# Editing a nanobody against a carboxymuconolactone decarboxylase-like protein

The target was a protein from Gammaproteobacteria containing a carboxymuconolactone decarboxylase-like domain. Its binding site was mostly helical, with nonpolar and aromatic side chains lying alongside polar and acidic ones.

Target sequence, possibly one domain of the protein: MSKGAMPEKFIDYTLEHLFGDVWQGDELSLEQRSLITCTILVALNREAEQRIHFPGARNLGVKRDQLEAMITHAAHYAGWPVAASAFRVLAEVWPVEE

Starting nanobody: QVQLQESGGGLVQPGGSLRLSCAASGRIFNLDFMSWFRQAPGKEREFVATANVAFNIIFYADSVQGRFTVSRDNAKNTVYLQMNSLKPEDTAVYYCAIIRPFGRGPRRTYWGQGTQVTVSS

This is the structural model for those sequences.
């Protein structure tokens, strides 16, 4: 969830460059790009943005166990505390179903 | 091919609230933005708010920040605009739009028919 009072130019860049160019490249799938984004957000401990992008990854077809594997992978490169925080966010936005 | 239908417009007193709805039919892509624009008489159409379909990343125009809220119903391809603390300056035809970013091609915008919002005593 994002409520930005961002400058109009930054919004235009988001639409035109990020989503209109970077995300449109076919070198990586939408799922792969989403995983990369989620990994960066985990490594930087950006919990607010994880609440946006973990559900976004689900909407793009990323599986929950892929996000779990990504967070576990990140623990070994970016640290255990950021991975623990990411697991708490994942549980919050994508609860395990029985 | 996308079709958009706005609803919820009407007459309201200053300080009041309205909730607009926009139902989209046809193909909606994950990277699309579902957006609200408005056009007052004698003025150019102006941006109000937008939400990205897949990520629900939301932007607002400065003039409505804090008073208007965009939300989406993920299951229904519907975007809402909750308008609080309405002012006479908010009087306009409100348009729903889909902004579809295309890679290296031109951006496409699909427009609804519009719904009138009038804020008057």
């Amino acid at each position: 969830m994002s409520k930005g009072a961002m400058p109009e130019k930054f919004i235009d860049y988001t639409l035109e460059h990020l989503f209109g160019d970077v995300w449109q490249g076919d070198e990586l799938s939408l799922e792969q790009r989403s995983l990369i984004t989620c990994t960066i957000l985990v490594a930087l401990n950006r919990e607010a943005e994880q609440r946006i992008h973990f559900p976004g990854a689900r909407n793009l077809g990323v599986k929950r166990d892929q996000l779990e594997a990504m967070i576990t992978h990140a623990a070994h490169y970016a640290g255990w505390p950021v991975a623990a925080s990411a697991f708490r966010v994942l549980a919050e936005v994508w609860p395990v179903e029985e | 091919q996308v079709q958009l239908q706005e609803s919820g417009g009407g007459l309201v007193q200053p300080g009041g609230s309205l909730r607009l709805s926009c139902a989209a039919s046809g193909r909606i892509f994950n990277l699309d933005f579902m957006s609200w624009f408005r056009q007052a008489p004698g003025k150019e159409r102006e941006f109000v708010a937008t939400a990205n379909v897949a990520f629900n990343i939301i932007f607002y125009a400065d003039s409505v920040q804090g008073r208007f809220t965009v939300s989406r119903d993920n299951a229904k391809n519907t975007v809402y605009l909750q308008m609080n603390s309405l002012k006479p300056e908010d009087t306009a035809v409100y348009y729903c739009a889909i902004i579809r970013p295309f890679g290296r091609g031109p951006r496409r915008t699909y427009w609804g028919q519009g719904t009138q919002v009038t804020v008057s005593s």

Residues are numbered sequentially along each chain, not by an antibody scheme. All structures and changes in binding described here were predicted, and none was measured.

All three binding loops of the starting nanobody met the target. In CDR1, Asn30, Leu31 and Phe33 together covered target Leu15, Phe19, Trp23 and Leu60. CDR2 contributed Ala54, Phe55, Ile57 and Phe59, while CDR3 contributed Ile99, Pro101 and Gly103. Each round made one edit to the best design so far, called the reference, and compared the two.

## Round 1: R104K

R104K left predicted affinity about the same, and the starting design remained the reference. In CDR3, Arg104 had only grazed target Gly20 and Asp21, and lysine found no stable contact. Exchanging one positive side chain for another apparently mattered little at so loosely engaged a position.

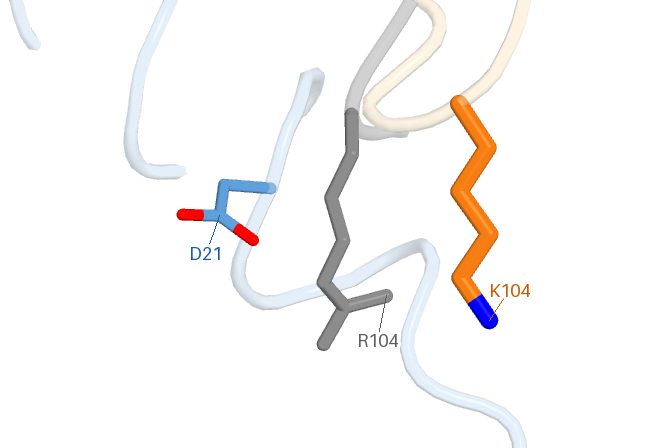
R104K is shown with the old side chain in gray, the new one in orange and target Asp21 in blue. In every panel, a dashed line is a polar contact in that particular model; only those that persist from model to model count as bonds in the text.

## Round 2: F55Y

Predicted affinity fell sharply with F55Y. Phe55 of CDR2 had nestled among target Phe19, Trp23, His53, Gly56 and Leu60. The variant could not be placed reliably on the target, so its contacts were unknown. Tyrosine adds only a hydroxyl, which suggested that this largely nonpolar pocket lacked either room or a hydrogen-bond partner for it.

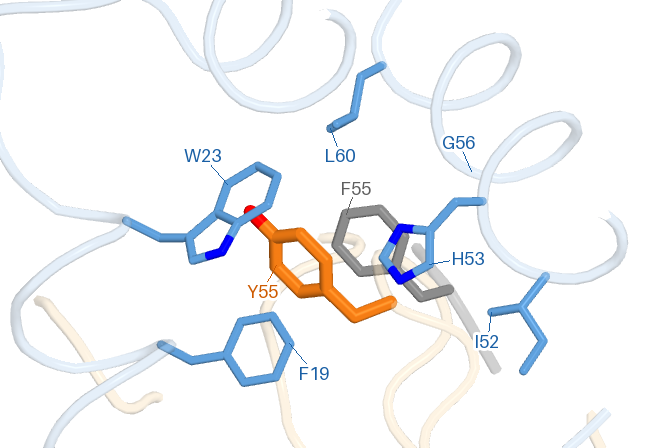
F55Y is shown laid onto the earlier design's pose, among target Phe19, Trp23, Ile52, His53, Gly56 and Leu60.

## Round 3: L31P

L31P was computed to be strongly unfavorable. Leu31 of CDR1 had rested against target Phe19 and Trp23, and no dependable binding arrangement emerged with proline. Proline has less reach than leucine and restricts the backbone, so it may have both weakened the packing and distorted the loop.

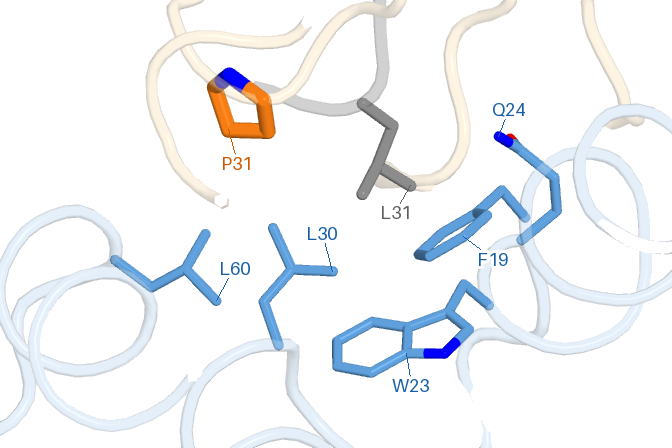
L31P is shown with target Phe19, Trp23, Gln24, Leu30 and Leu60.

## Round 4: A54L

With A54L, predicted affinity fell. Ala54 of CDR2 had hydrogen-bonded through its backbone to target Asn59, an interaction that needs no large side chain. The variant's position on the target was uncertain, leaving crowding by the bulkier leucine as only a plausible explanation.

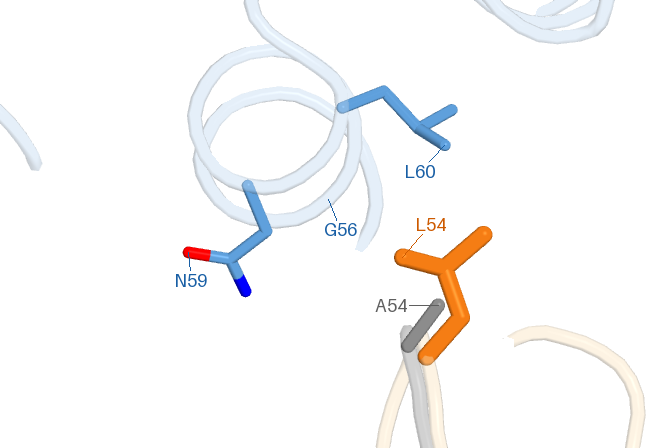
A54L is shown beside target Gly56, Asn59 and Leu60.

## Round 5: F33I

F33I brought a large fall in predicted affinity. The ring of Phe33 in CDR1 had lain against target Leu15 and Phe19, whereas the isoleucine variant yielded no trustworthy complex. A smaller, branched side chain probably could not replace the broad face of the ring.

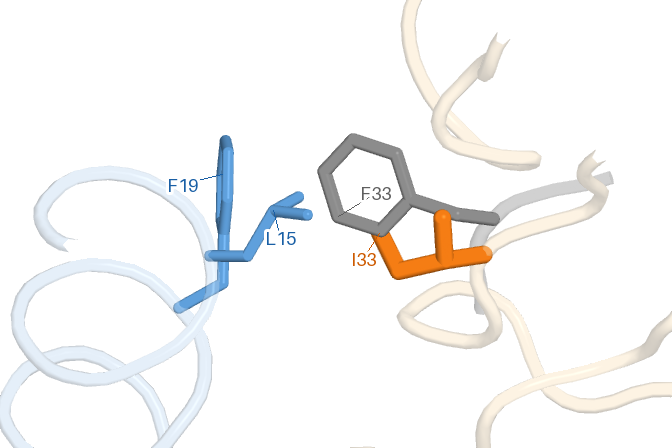
F33I is shown with target Leu15 and Phe19.

## Round 6: P101Y

Predicted affinity rose with P101Y, and this variant became the reference. Pro101 of CDR3 had touched target Phe19 and made a backbone hydrogen bond to Gln24. Tyrosine instead spread across target Leu15, Glu16, Gly20 and Gln24 and hydrogen-bonded to the Leu15 backbone.

Elsewhere, binder Leu31 gained contact with target Leu30, and binder Ala54 with target Leu60. The backbone of binder Gly103 switched its hydrogen bond from target Gly20 to Gln24. The benefit probably reflected the ring's wider coverage, perhaps helped by these adjustments.

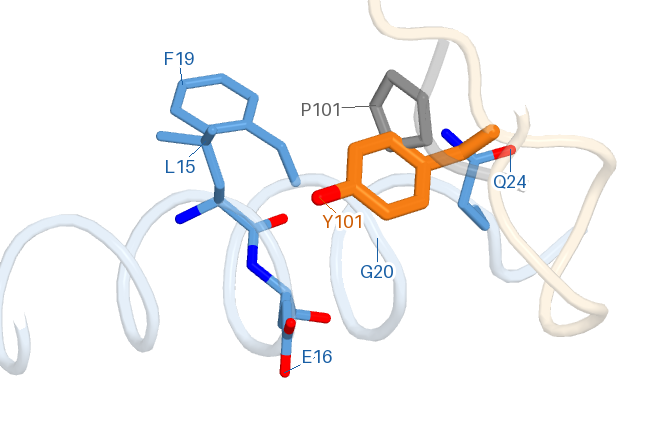
P101Y is shown with target Leu15, Glu16, Phe19, Gly20 and Gln24.

## Round 7: L31Y

L31Y was computed to be highly unfavorable. In the reference, binder Leu31 fitted against target Phe19, Trp23 and Leu30, but the tyrosine variant had no well-defined placement. Since both proline and a larger, more polar ring had fared badly, this patch seemed to suit the size and shape of leucine.

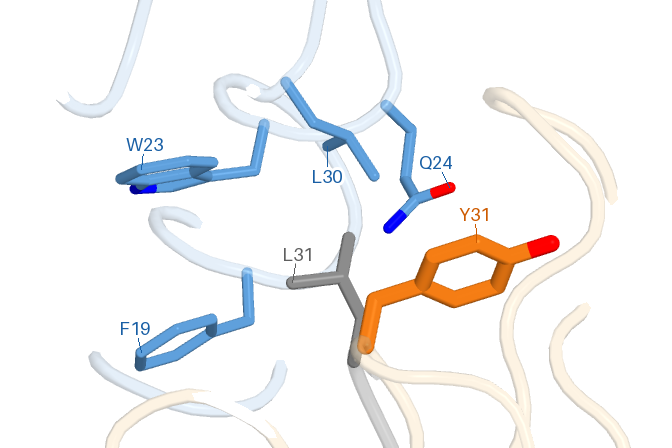
L31Y is shown beside target Phe19, Trp23, Gln24 and Leu30.

## Round 8: F102Y

F102Y made no appreciable difference to predicted affinity and was not kept. Either ring at this CDR3 position merely brushed target Gln24. The same added hydroxyl that had been costly at binder position 55 was tolerated here, presumably because little of the target surrounded it.

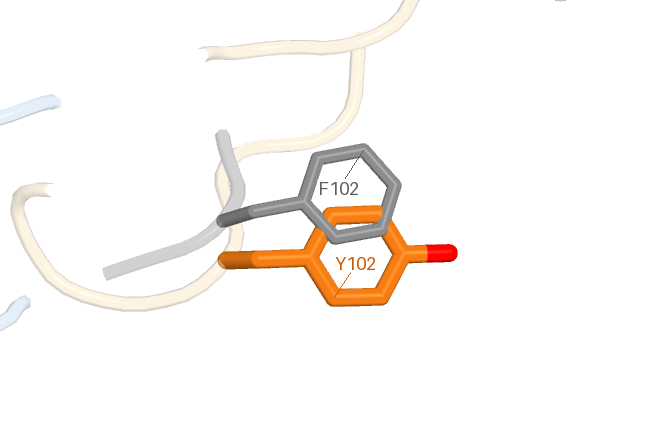
F102Y is shown with no target residue near enough to be drawn.

## Round 9: R104H

Predicted affinity held about level with R104H, so arginine stayed. In the current reference, binder Arg104 lay against target Asp21, hydrogen-bonded to its backbone and formed salt bridges with Asp21 and Glu27. It also sat near the like charge of target Arg33.

Histidine scarcely reached Asp21. Binder Thr50 gained contact with target Leu15, while binder Tyr101 lost its hydrogen bond to that residue. Either the salt bridges were worth little, or the new packing and relief of repulsion offset their loss.

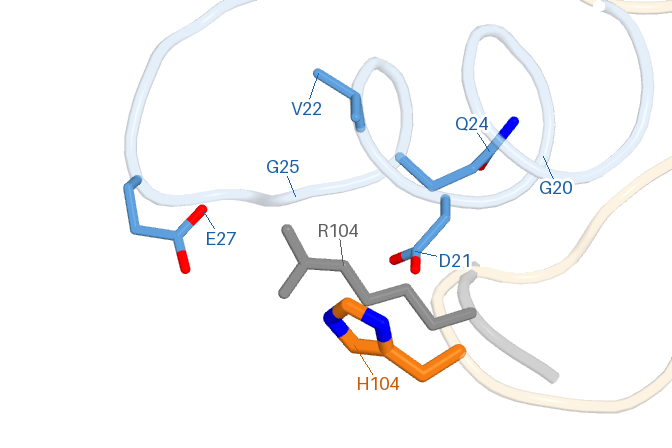
R104H is shown with target Gly20, Asp21, Val22, Gln24, Gly25 and Glu27.

## Round 10: Y101L

Y101L was computed to be unfavorable. Leucine touched target Leu15, Phe19 and Gly20 and made a backbone hydrogen bond to Gln24, but gave up tyrosine's contact with Glu16 and hydrogen bond to Leu15. Binder Gly103 returned to bonding with target Gly20, and binder Arg104 lost its packing and hydrogen bond with target Asp21. The contacts thus resembled those seen with proline, suggesting that nonpolar bulk alone could not stand in for tyrosine.

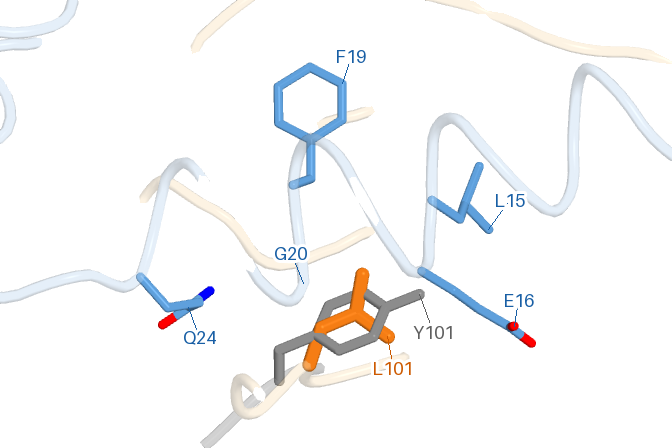
Y101L is shown among target Leu15, Glu16, Phe19, Gly20 and Gln24.

## Round 11: G103K

G103K was computed to be favorable and joined P101Y in the reference. Gly103 of CDR3 had offered a backbone hydrogen bond to target Gln24. Lysine lay along target Gln24 and Asp26 and formed a salt bridge with the latter.

Meanwhile, binder Tyr101 lost its hydrogen bond to target Leu15, and binder Arg104 its packing and hydrogen bond with target Asp21. This round alone could not separate the value of the charge from that of having a side chain at all.

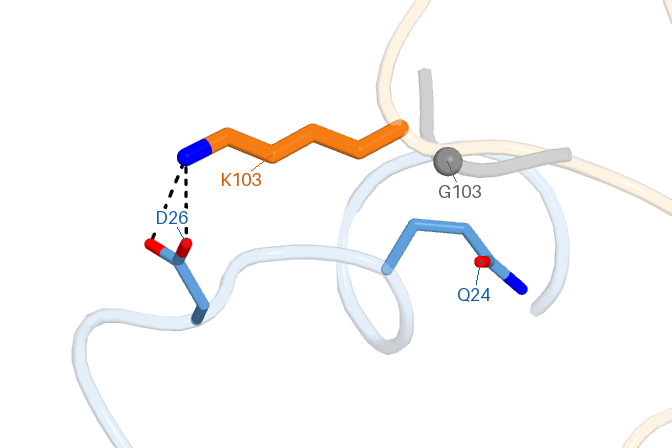
G103K is shown beside target Gln24 and Asp26.

## Round 12: F59S

Predicted affinity fell when F59S was introduced. Phe59 of CDR2 had covered target Met6, Ile11, Thr14 and Leu15, whereas the small, polar serine made only a glancing contact with Ile11. Lost nonpolar packing was the likely cause, and a new approach of binder Asp62 to target Glu8 may have added repulsion.

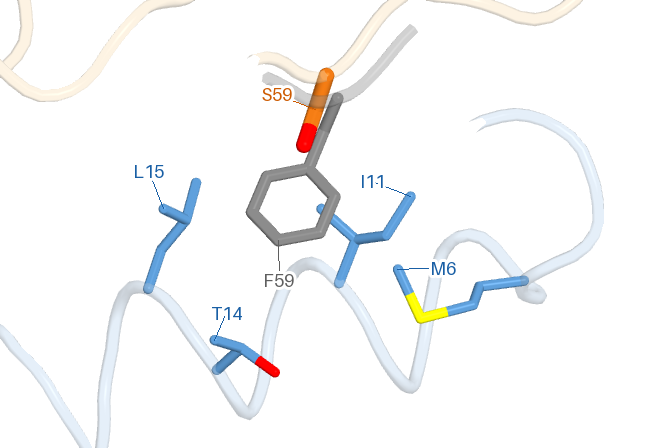
F59S is shown with target Met6, Ile11, Thr14 and Leu15.

## Round 13: N30S

N30S was computed to be roughly neutral and was not carried forward. Asn30 of CDR1 had leaned on target Leu60, which the shorter serine hardly reached. That contact therefore appeared to contribute little.

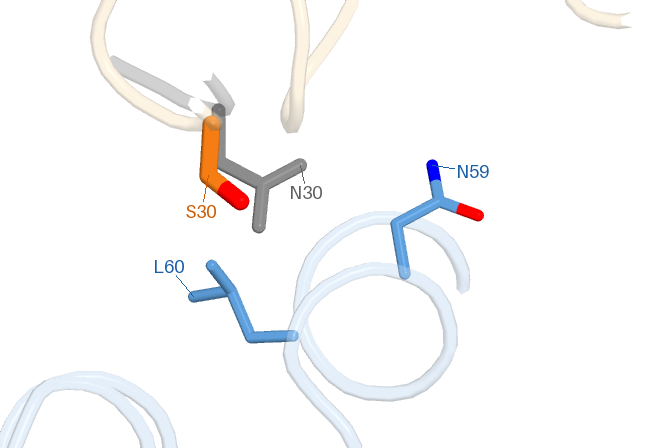
N30S is shown near target Asn59 and Leu60.

## Round 14: F33Y

With F33Y, predicted affinity fell. Tyrosine kept phenylalanine's contacts with target Leu15 and Phe19, but binder Tyr101 lost a hydrogen bond that it made to target Glu16 in the current reference. The added hydroxyl may have been poorly suited to these nonpolar neighbors, or may have disturbed CDR3.

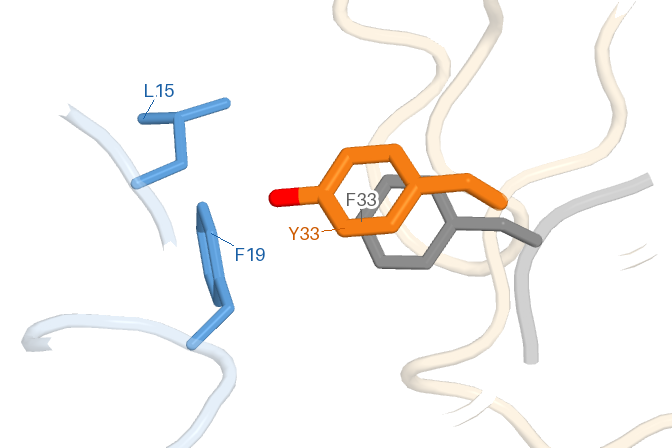
F33Y is shown against target Leu15 and Phe19.

## Round 15: K103A

K103A left predicted affinity essentially unchanged, and the reference kept lysine. Alanine preserved the contact with target Gln24 but lost both the packing and the salt bridge with Asp26. The earlier gain over glycine therefore probably owed little to charge. Packing against Gln24, or a less flexible backbone, better accounted for both results.

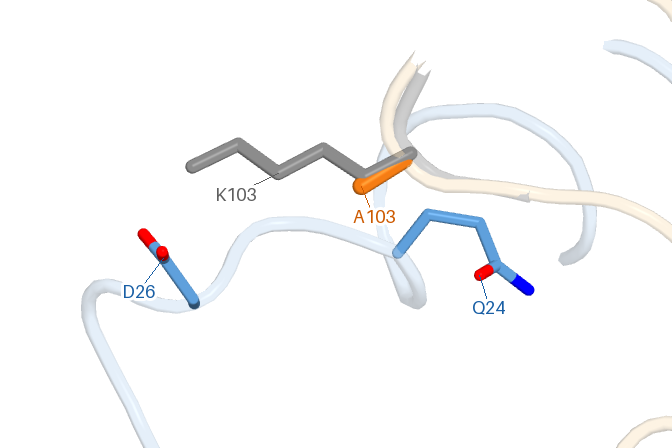
K103A is shown with target Gln24 and Asp26.

## Round 16: F33V

F33V was computed to be unfavorable. Valine still reached target Leu15 but lost phenylalanine's contact with Phe19. Together with the isoleucine result, this suggested that binder position 33 needed a side chain broad enough to span both residues.

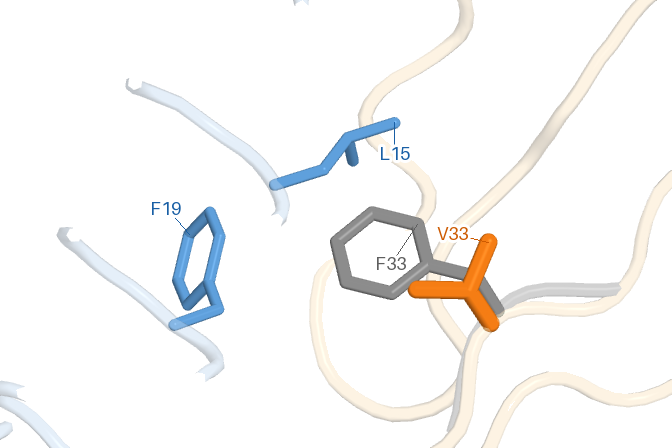
F33V is shown beside target Leu15 and Phe19.

## Round 17: Y101R

Y101R produced a fall in predicted affinity. Arginine replaced tyrosine's hydrogen bond to target Glu16 with a salt bridge and still touched Gly20 and Gln24, but no longer packed against Leu15 or Glu16. A complementary charge on a flexible chain apparently did not make up for the fit of the ring.

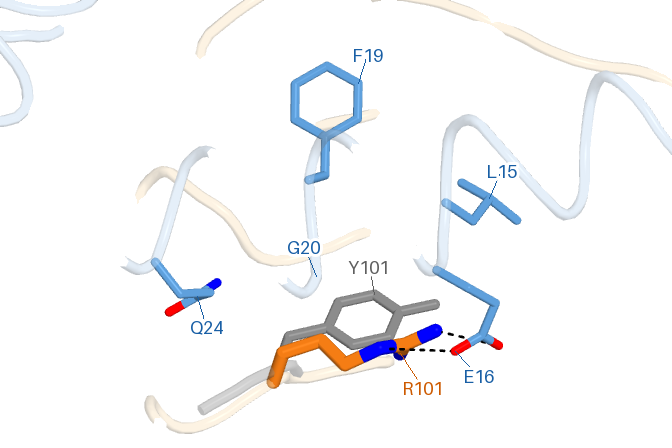
Y101R is shown with target Leu15, Glu16, Phe19, Gly20 and Gln24.

## Round 18: F33W

Predicted affinity rose with F33W, which entered the reference. Tryptophan met the same target residues as phenylalanine, Leu15 and Phe19, so the contacts alone did not explain the gain. Its larger ring system may have covered them more completely.

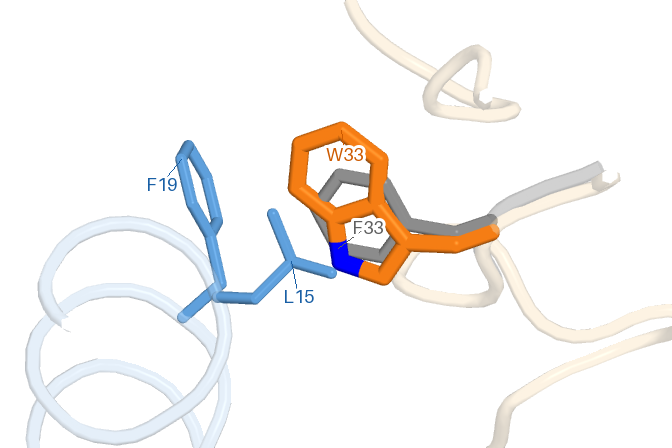
F33W is shown against target Leu15 and Phe19.

## The resulting design

The best design carried F33W/P101Y/G103K. Its predicted affinity was far above that of the starting nanobody, although confidence in the modelled interface was only moderate. In that model, binder Arg107 formed a salt bridge with target Glu16, and binder Tyr101 kept its packing without a hydrogen bond.

Final sequence: QVQLQESGGGLVQPGGSLRLSCAASGRIFNLDWMSWFRQAPGKEREFVATANVAFNIIFYADSVQGRFTVSRDNAKNTVYLQMNSLKPEDTAVYYCAIIRYFKRGPRRTYWGQGTQVTVSS

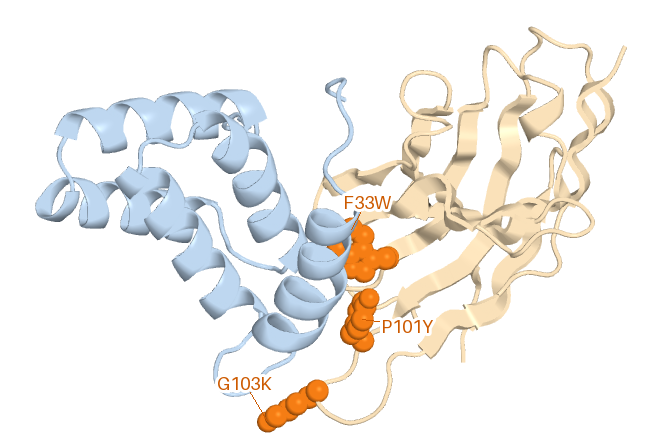
The whole complex is shown with the target in pale blue, the binder in pale orange and the side chains of F33W/P101Y/G103K as orange spheres.

## What this target wants from a binder

The predictions favored well-fitted nonpolar and aromatic side chains over target Leu15, Phe19, Trp23 and their neighbors. On the binder, that meant leucine at 31, a broad aromatic at 33, where tryptophan was the best tried, and phenylalanine at 55 and 59. In CDR3 they favored tyrosine at 101, whose packing persisted while its hydrogen bonds varied, and a side chain in place of glycine at 103, where alanine served about as well as lysine. Binder positions 30, 102 and 104 were indifferent to the edits tried.

The predictions disfavored an added hydroxyl at 33 or 55, smaller side chains at 33 or 59, proline or tyrosine at 31, leucine in place of alanine at 54, and the nonaromatic residues tried at 101. Salt bridges could be lost at 103 and 104 with little computed cost, and gaining one at 101 did not compensate for losing the ring. On this surface, the predictions rewarded shape and packing more consistently than charge.